# Mutations in a minibinder against a bacterial DUF3846 domain-containing protein

Target sequence: MENENMIRVLKIEPGKMPYVKEIQNDLEGIQAEVEGLFECVYLENNCIAVVNEEGKINGMELNRRIGNDIIAGPFFICGDSEDGEFVSLTDKQAGMFTKDFNEIPVFTGKEPEAQPRMSFIGFKL

Starting minibinder: GIPYTPVNNEIEVLEETDDYIIYLIIVRGYVGLRPKFRAYVEAKVDKKTGKITDQYIRIFPLDPMNPEDILDALAFIVDVVEEVVKNQ

A model of the two together, with the target as the first chain:
């Protein structure tokens, strides 16, 4: 029963090469993997990166660049279903992203993308 | 509207006087396992009445939100804030 809620993901930790693992596909399992509350960054090929929502604010180690952003802290990549569920990567997807993130970058910490950036919509009631 | 569910609501006191208290409340709205927004609410409460007299709500989308999604989120946030304040 417990193993039925597992998904295969690509785990990416600061300073380490990507690796495949299975994780619990529930709030507790996902939060444990990113070491806190999480948010989603949408990728190509119906995949998403699940990252710590406050990684930079909390001073986590800079990990990898995704697009115009730098991700801090451990994260993982999984599949995104049509119904908006987190699903397992296919072998092809895992291979593609392993190649994309195989090089371990060196950050100075002074990059503009290493700073927290937030936009909001404000209401006074 | 969107059936947001709350995840890890937080509250702290920013300022307290004899007449009022200002809370900072963090509201997170999810749909299923997907985080949709995080909101920071500064809520001023009259200590004599226990009522919220002013709220400043900042909504940070964690997923793209159209205007209807934002209105649903706002209604959800107001309800969560009222419940959280009531339980203080």
């Amino acid at each position: 029963m417990e193993n039925e809620n597992m998904i295969r993901v690509l785990k990416i930790e600061p300073g380490k090469m990507p690796y495949v693992k299975e994780i619990q596909n529930d709030l507790e399992g996902i939060q444990a993997e990113v070491e806190g509350l999480f948010e989603c960054v949408y990728l190509e090929n119906n995949c998403i990166a699940v990252v710590n929502e406050e990684g930079k604010i909390n001073g986590m180690e800079l990990n990898r660049r995704i697009g115009n952003d730098i991700i801090a802290g451990p994260f993982f990549i999984c599949g995104d279903s049509e119904d908006g569920e987190f699903v397992s990567l296919t072998d092809k997807q895992a291979g593609m992203f392993t190649k994309d993130f195989n090089e371990i970058p060196v950050f100075t910490g002074k990059e503009p993308e290493a700073q927290p950036r937030m936009s909001f919509i404000g209401f006074k009631l | 509207g969107i059936p947001y569910t709350p995840v890890n609501n937080e509250i702290e006191v920013l300022e307290e006087t004899d007449d009022y208290i200002i809370y900072l409340i963090i509201v997170r709205g999810y749909v299923g396992l997907r985080p949709k927004f995080r909101a920071y609410v500064e809520a001023k409460v009259d200590k004599k009445t226990g009522k919220i007299t002013d709220q400043y709500i900042r909504i940070f989308p964690l997923d793209p939100m159209n205007p209807e999604d934002i209105l649903d989120a706002l209604a959800f946030i107001v309800d969560v804030v009222e419940e959280v304040v009531k339980n203080q």

All structures and effects described here come from computation, and none has been measured experimentally.

## Round 1: leucine in place of Ile59, glutamine in place of Leu74

The binder's Ile59, in strand 5, forms a backbone hydrogen bond with target Ile121 and rests against target Phe123, as does the binder's helical Leu74. Computed binding is essentially unchanged, and the starting design remains the baseline for comparison. Both replacements keep these contacts, plausibly because backbone pairing survives an exchange of isomers and glutamine's methylene groups can still cover a ring.

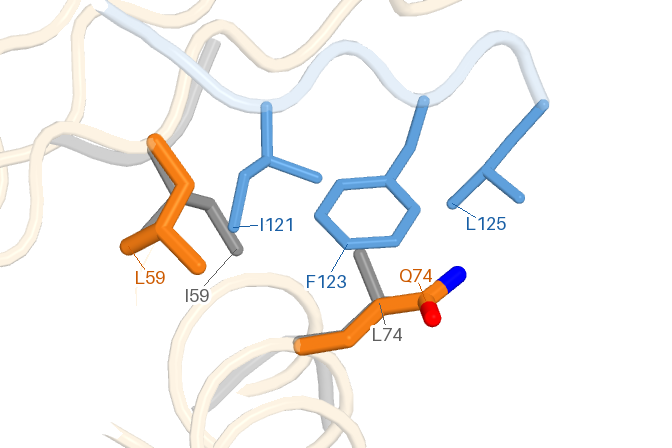
Leucine at 59 and glutamine at 74 near target Ile121, Phe123 and Leu125, with old side chains gray, new ones orange and target residues blue. Throughout, dashed lines are the polar contacts of just the one model drawn; some don't hold up in repeat predictions, and the text doesn't count them.

## Round 2: valine in place of Tyr56, glutamine in place of Leu62

Tyr56, in binder strand 5, lies against target Lys124, and the loop residue Leu62 touches target Glu39. The pair brings neither a predicted gain nor a loss and is set aside. Valine only grazes the target, while glutamine keeps the Glu39 contact and hydrogen-bonds to the backbone of target Cys40. Binder Asp63 loses its hydrogen bond to target Tyr42, so the changes may cancel.

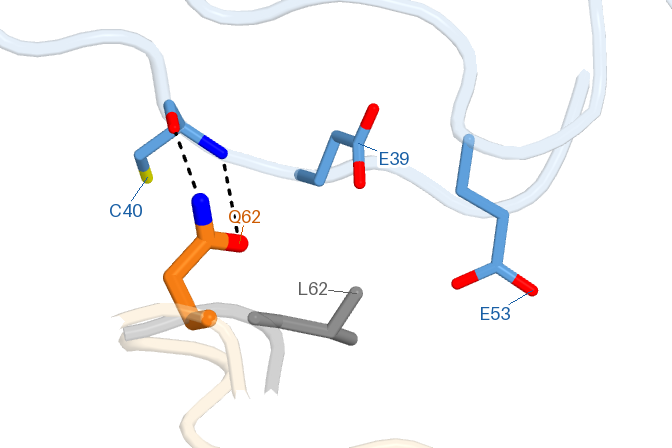
Glutamine in place of Leu62, beside target Glu39, Cys40 and Glu53.

## Round 3: glutamate in place of Ile22

Ile22, in binder strand 3, has no stable contact with the target. Computed binding holds level, and the baseline stands. Glutamate makes no contact either, which probably explains why so different a side chain is tolerated.

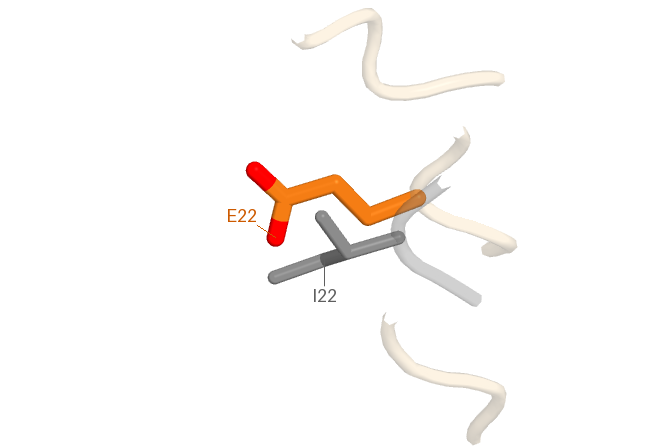
Glutamate in place of Ile22, with no target residue near enough to show.

## Round 4: valine in place of Ile26, isoleucine in place of Val85

Neither Ile26 in binder strand 3 nor Val85 in the helix engages the target. The complex is predicted to be about as stable as before, and neither mutation is kept. These conservative exchanges remain outside the interface.

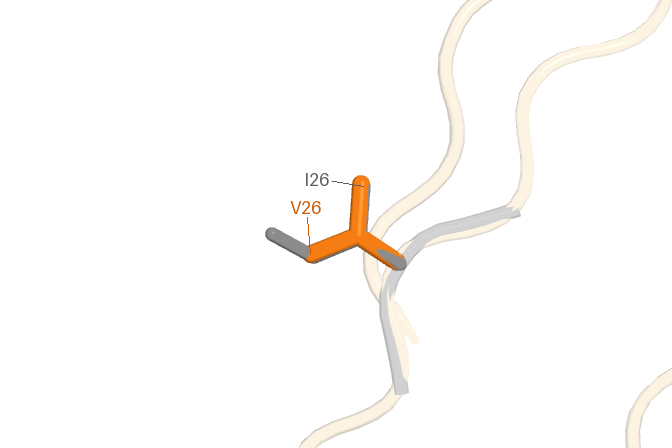
Valine in place of Ile26, with no target residue close by.

## Round 5: phenylalanine in place of both Arg58 and Leu74

The binder's Arg58, in strand 5, rests on target Phe120, and Leu74 on target Phe123. No appreciable change is predicted, so the baseline stays. The new rings preserve both contacts, and Phe74 also reaches target Leu125. Arginine's charge seems dispensable here, but extra aromatic surface offers no evident advantage.

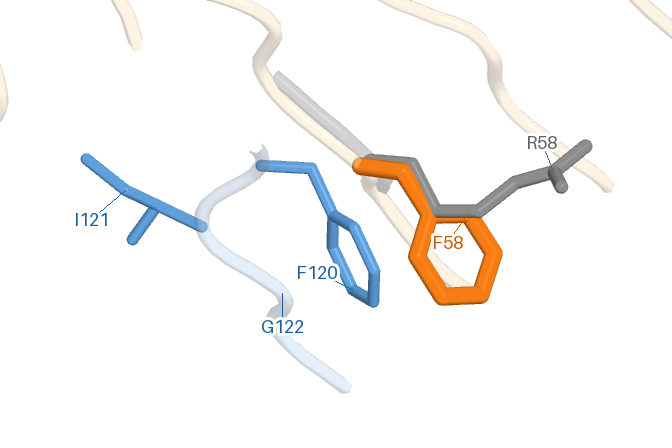
Phenylalanine in place of Arg58, beside target Phe120, Ile121 and Gly122.

## Round 6: isoleucine in place of Asn9

Asn9 occupies a binder loop and makes no lasting target contact. Computed binding goes up, and this variant becomes the baseline. Isoleucine also stays clear of the target, so contacts do not explain the gain. It may influence the loop carrying binder Asn8, which touches target Leu37.

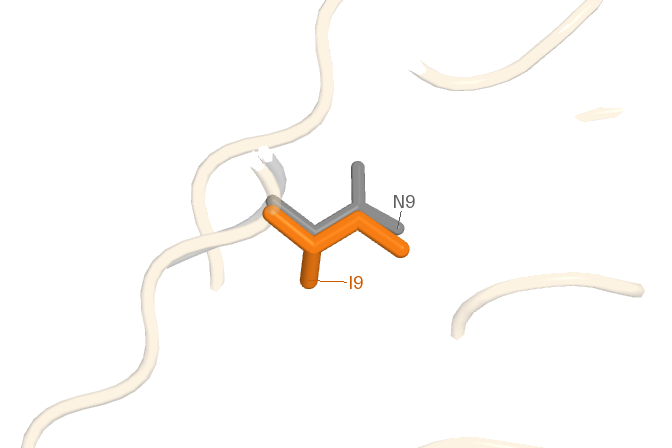
Isoleucine in place of Asn9, with no target residue in range.

## Round 7: arginine in place of Tyr40, glutamate in place of Pro67

Tyr40, in binder strand 4, just brushes target Glu54, while Pro67, in the helix, has no steady partner on the target. Together the mutations are predicted to stabilize the complex, and both enter the baseline. Neither new residue holds a target contact. Arginine might suit the acidic surroundings, or glutamate the helix, but their effects cannot be separated.

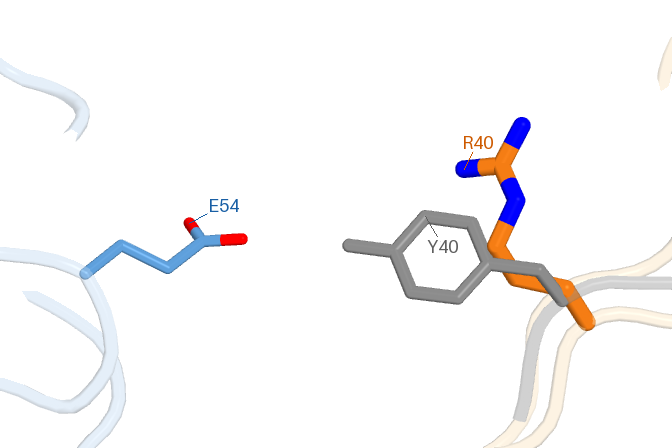
Arginine in place of Tyr40, shown with target Glu54.

## Round 8: histidine in place of Lys36, tryptophan in place of Phe60

Lys36, in binder strand 4, grazes target Tyr42, and Phe60, in strand 5, lies across target Met118, Ser119 and Phe120. Computed binding falls sharply, and the pair is discarded. Histidine has no steady contact, while tryptophan keeps phenylalanine's partners. Elsewhere, binder Arg28 loses its salt bridge to target Glu54, and binder Pro61 leaves target Ile121. The larger ring may shift the binder, although histidine could also contribute.

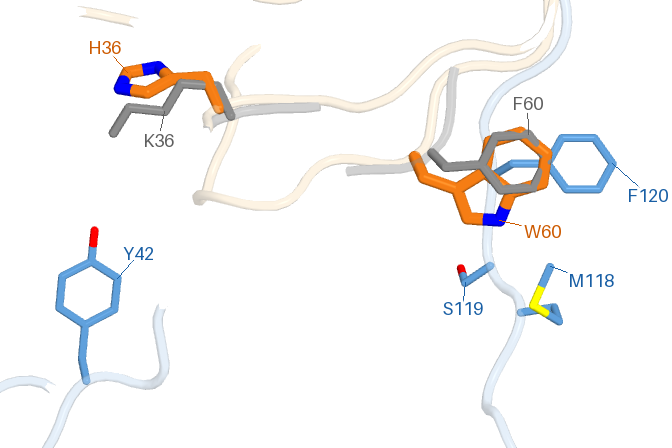
Tryptophan at 60 and histidine at 36, with target Tyr42, Met118, Ser119 and Phe120.

## Round 9: lysine in place of Arg34, leucine in place of Phe60

Arg34, in binder strand 4, forms a salt bridge with target Asp80, hydrogen-bonds to the backbone of target Gly84 and Glu85, and lies against target Phe86. Phe60 covers target residues 118 to 120. The result is a predicted loss, leaving the baseline in place. Lysine retains the salt bridge but drops the Glu85 bond, perhaps because it lacks arginine's broad array of donors. Leucine reaches the same partners with less surface, so either mutation could be responsible.

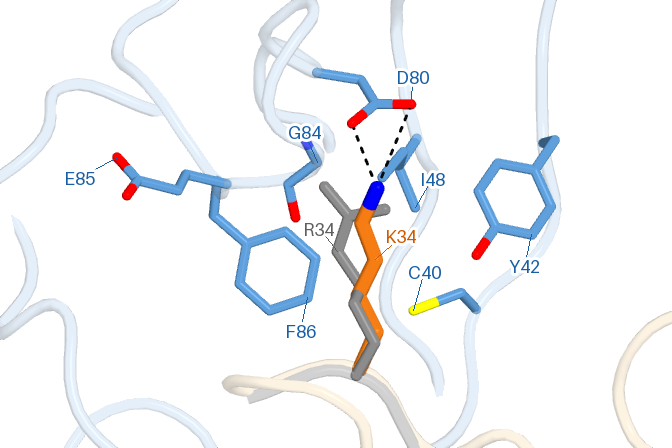
Lysine in place of Arg34, among target residues including Asp80, Gly84, Glu85 and Phe86.

## Round 10: methionine in place of Leu33

The binder loop residue Leu33 nestles among target Asn25, Asp26, Leu27 and Phe86. Computed binding scarcely moves, and leucine is retained. Methionine meets the same residues, suggesting that this site accepts either flexible or branched hydrophobic side chains of similar size.

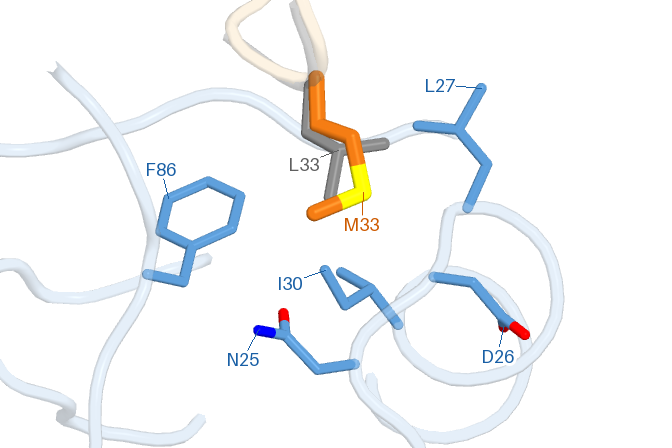
Methionine in place of Leu33, near target Asn25, Asp26, Leu27 and Phe86.

## Round 11: glutamate in place of Ile22, lysine in place of Arg38

Binder Ile22 lies away from the interface, whereas Arg38, in strand 4, forms a salt bridge with target Glu53. A predicted gain follows, and both mutations join the baseline. Lysine pairs with target Glu54 as well as Glu53, and binder Gln55 and Tyr56 pack more extensively against target residues from Gly122 to Leu125. Glu22 still touches no target residue and was neutral alone in round 3. Lysine is therefore the likelier cause, though that comparison involved an earlier baseline.

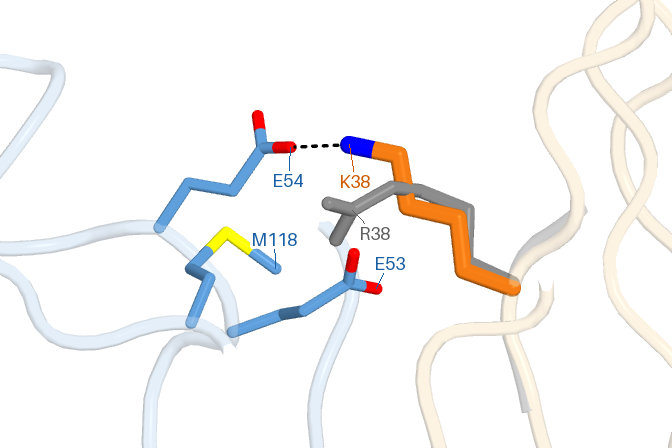
Lysine in place of Arg38, with target Glu53, Glu54 and Met118.

## Round 12: phenylalanine in place of Gln55

Gln55, in binder strand 5, pairs through its backbone with target Leu125 and also packs against it. The mutation is predicted to destabilize the complex and is dropped. Phenylalanine preserves both interactions, but binder Tyr56 loses target Gly122 and Phe123, and binder Pro61 loses target Ile121. The bulky ring may disturb the alignment of the paired strands.

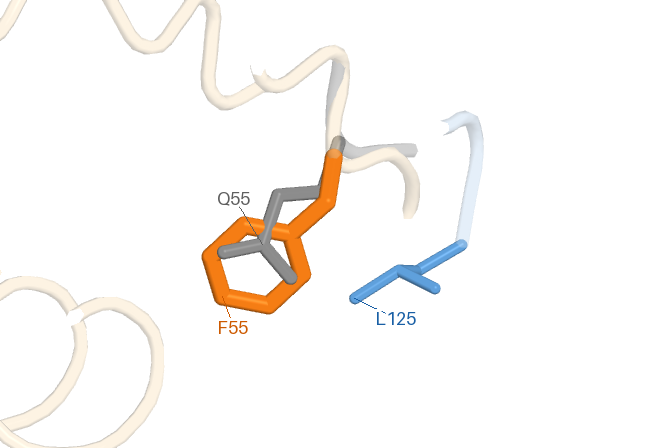
Phenylalanine in place of Gln55, next to target Leu125.

## Round 13: leucine in place of Ile59, aspartate in place of Leu62

Binder Ile59 contacts target Ile121 and Phe123, while Leu62 now rests against target Glu39 and Glu53. The predicted loss is large, and neither mutation is carried forward. Leu59 keeps its contacts, as in the neutral round 1, but Asp62 puts a negative charge close to Glu39. Binder Arg28 also loses target Leu37 and Glu54. Repulsion is the likely explanation, consistent with the tolerance of uncharged glutamine at 62 in round 2.

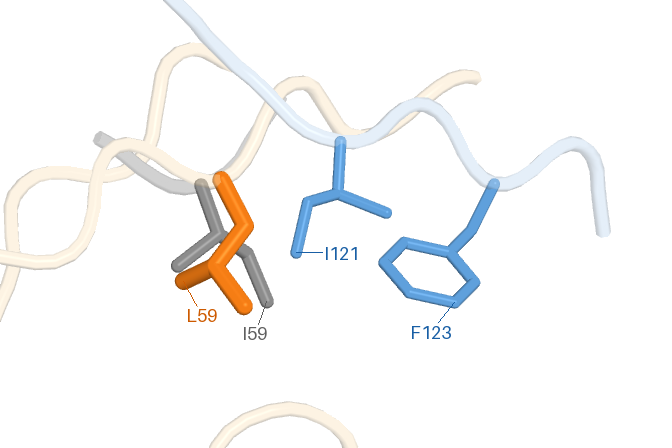
Leucine in place of Ile59, beside target Ile121 and Phe123.

## Round 14: leucine in place of both Phe60 and Ile70

The binder's Phe60 sits on target Met118 and Phe120, and its helical Ile70 on target Phe123. Computed binding goes down steeply, so the baseline is kept. Leu60 retains its partners and adds target Ser119, while Leu70 moves from Phe123 to target Ile121. Every variant replacing Phe60 has shown a predicted loss, which suggests that its size and shape matter, although each carried a second mutation.

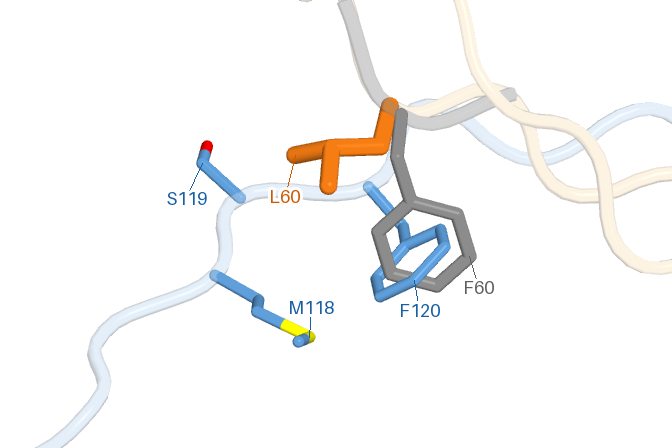
Leucine in place of Phe60, with target Met118, Ser119 and Phe120.

## Round 15: histidine in place of Asn8, lysine in place of Leu74

Asn8, in a binder loop, touches target Leu37, and Leu74 touches target Phe123. Computed binding goes down, and the pair is rejected. Both contacts persist, and lysine also reaches target Leu125. Since uncharged glutamine and phenylalanine were tolerated at 74, a charge against this hydrophobic patch may be costly, but histidine's share is unknown.

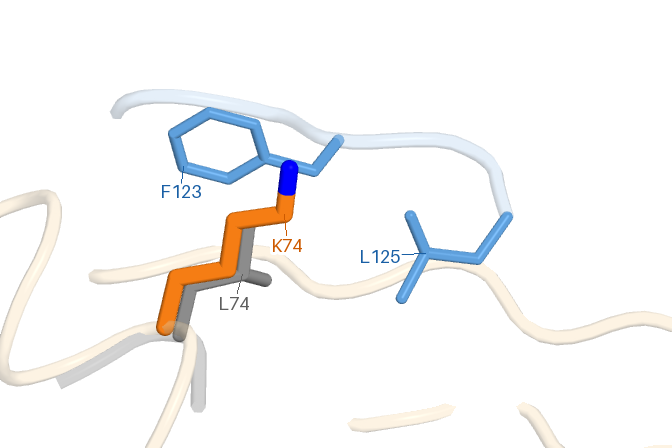
Lysine in place of Leu74, near target Phe123 and Leu125.

## Round 16: isoleucine in place of Val7, leucine in place of Arg58

Val7, in binder strand 1, makes only marginal contact with target Leu27, and Arg58 lies on target Phe120. Predicted stability is much the same, and the baseline is unaltered. Isoleucine settles against Leu27 and leucine keeps Phe120, while binder Gln55 and Tyr56 give up some packing. As in round 5, position 58 appears to need nonpolar surface more than charge.

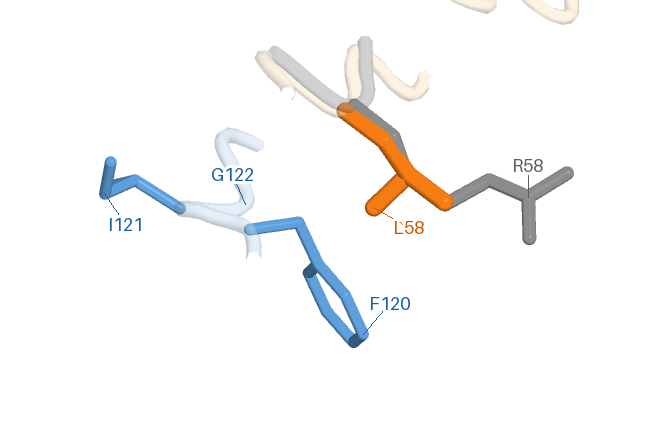
Leucine in place of Arg58, beside target Phe120, Ile121 and Gly122.

## Round 17: lysine in place of Arg28

Arg28, in binder strand 3, rests on target Leu37 and forms salt bridges with target Glu53 and Glu54. This single mutation is predicted to destabilize the complex severely, and arginine stays. Lysine keeps Leu37 and Glu53 but loses Glu54, and binder Leu62 parts from Glu53. Charge alone is evidently insufficient: arginine's longer reach and forked tip probably let it span the neighboring carboxylates.

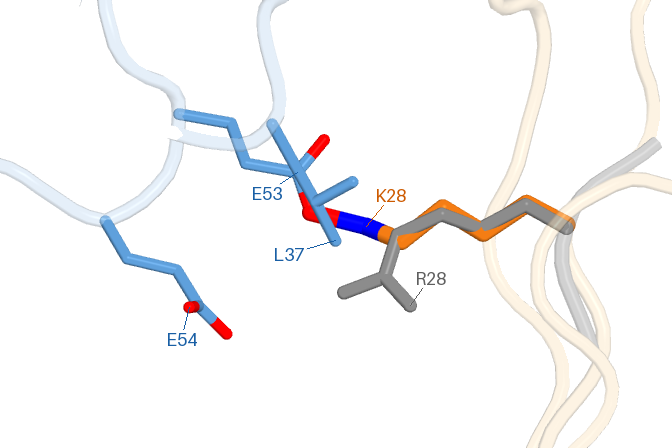
Lysine in place of Arg28, with target Leu37, Glu53 and Glu54.

## The final design and the preferences of the target

The best design is the baseline from round 11, carrying Ile9, Glu22, Lys38, Arg40 and Glu67. Its computed binding is far better than that of the starting design, and its interface is predicted with confidence.

Final sequence: GIPYTPVNIEIEVLEETDDYIEYLIIVRGYVGLRPKFKARVEAKVDKKTGKITDQYIRIFPLDPMNEEDILDALAFIVDVVEEVVKNQ

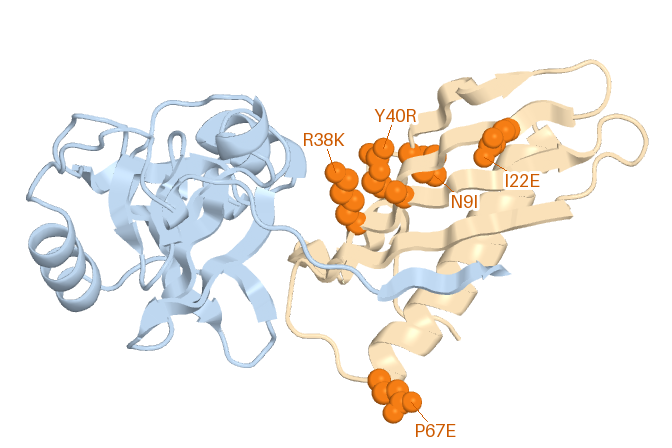
The final complex, with the target pale blue, the binder pale orange and side chains that differ from the start as orange spheres.

The predictions favor a binder whose residues 55, 57 and 59 pair through their backbones with target Leu125, Phe123 and Ile121. Around this strand they favor phenylalanine at binder position 60 against target Met118 and Phe120, isoleucine at 70 and an uncharged residue at 74 against target Phe123, and some nonpolar surface at 58. Leucine or methionine at binder position 33 suits the site by target Leu27 and Phe86.

The target's acidic residues are best met, in these models, by particular basic side chains. Facing target Glu53 and Glu54, the binder does best with arginine at 28 and probably lysine at 38. Arginine at 34 is the safer partner for target Asp80 and the nearby backbone. Binder Ile9 and the combination of Arg40 and Glu67 bring predicted gains without steady target contacts.

The predictions weigh directly against lysine at binder position 28 and phenylalanine at 55. On the less certain evidence of paired mutations, they also discourage a negative charge at 62, a positive charge at 74, and tryptophan or leucine in place of Phe60.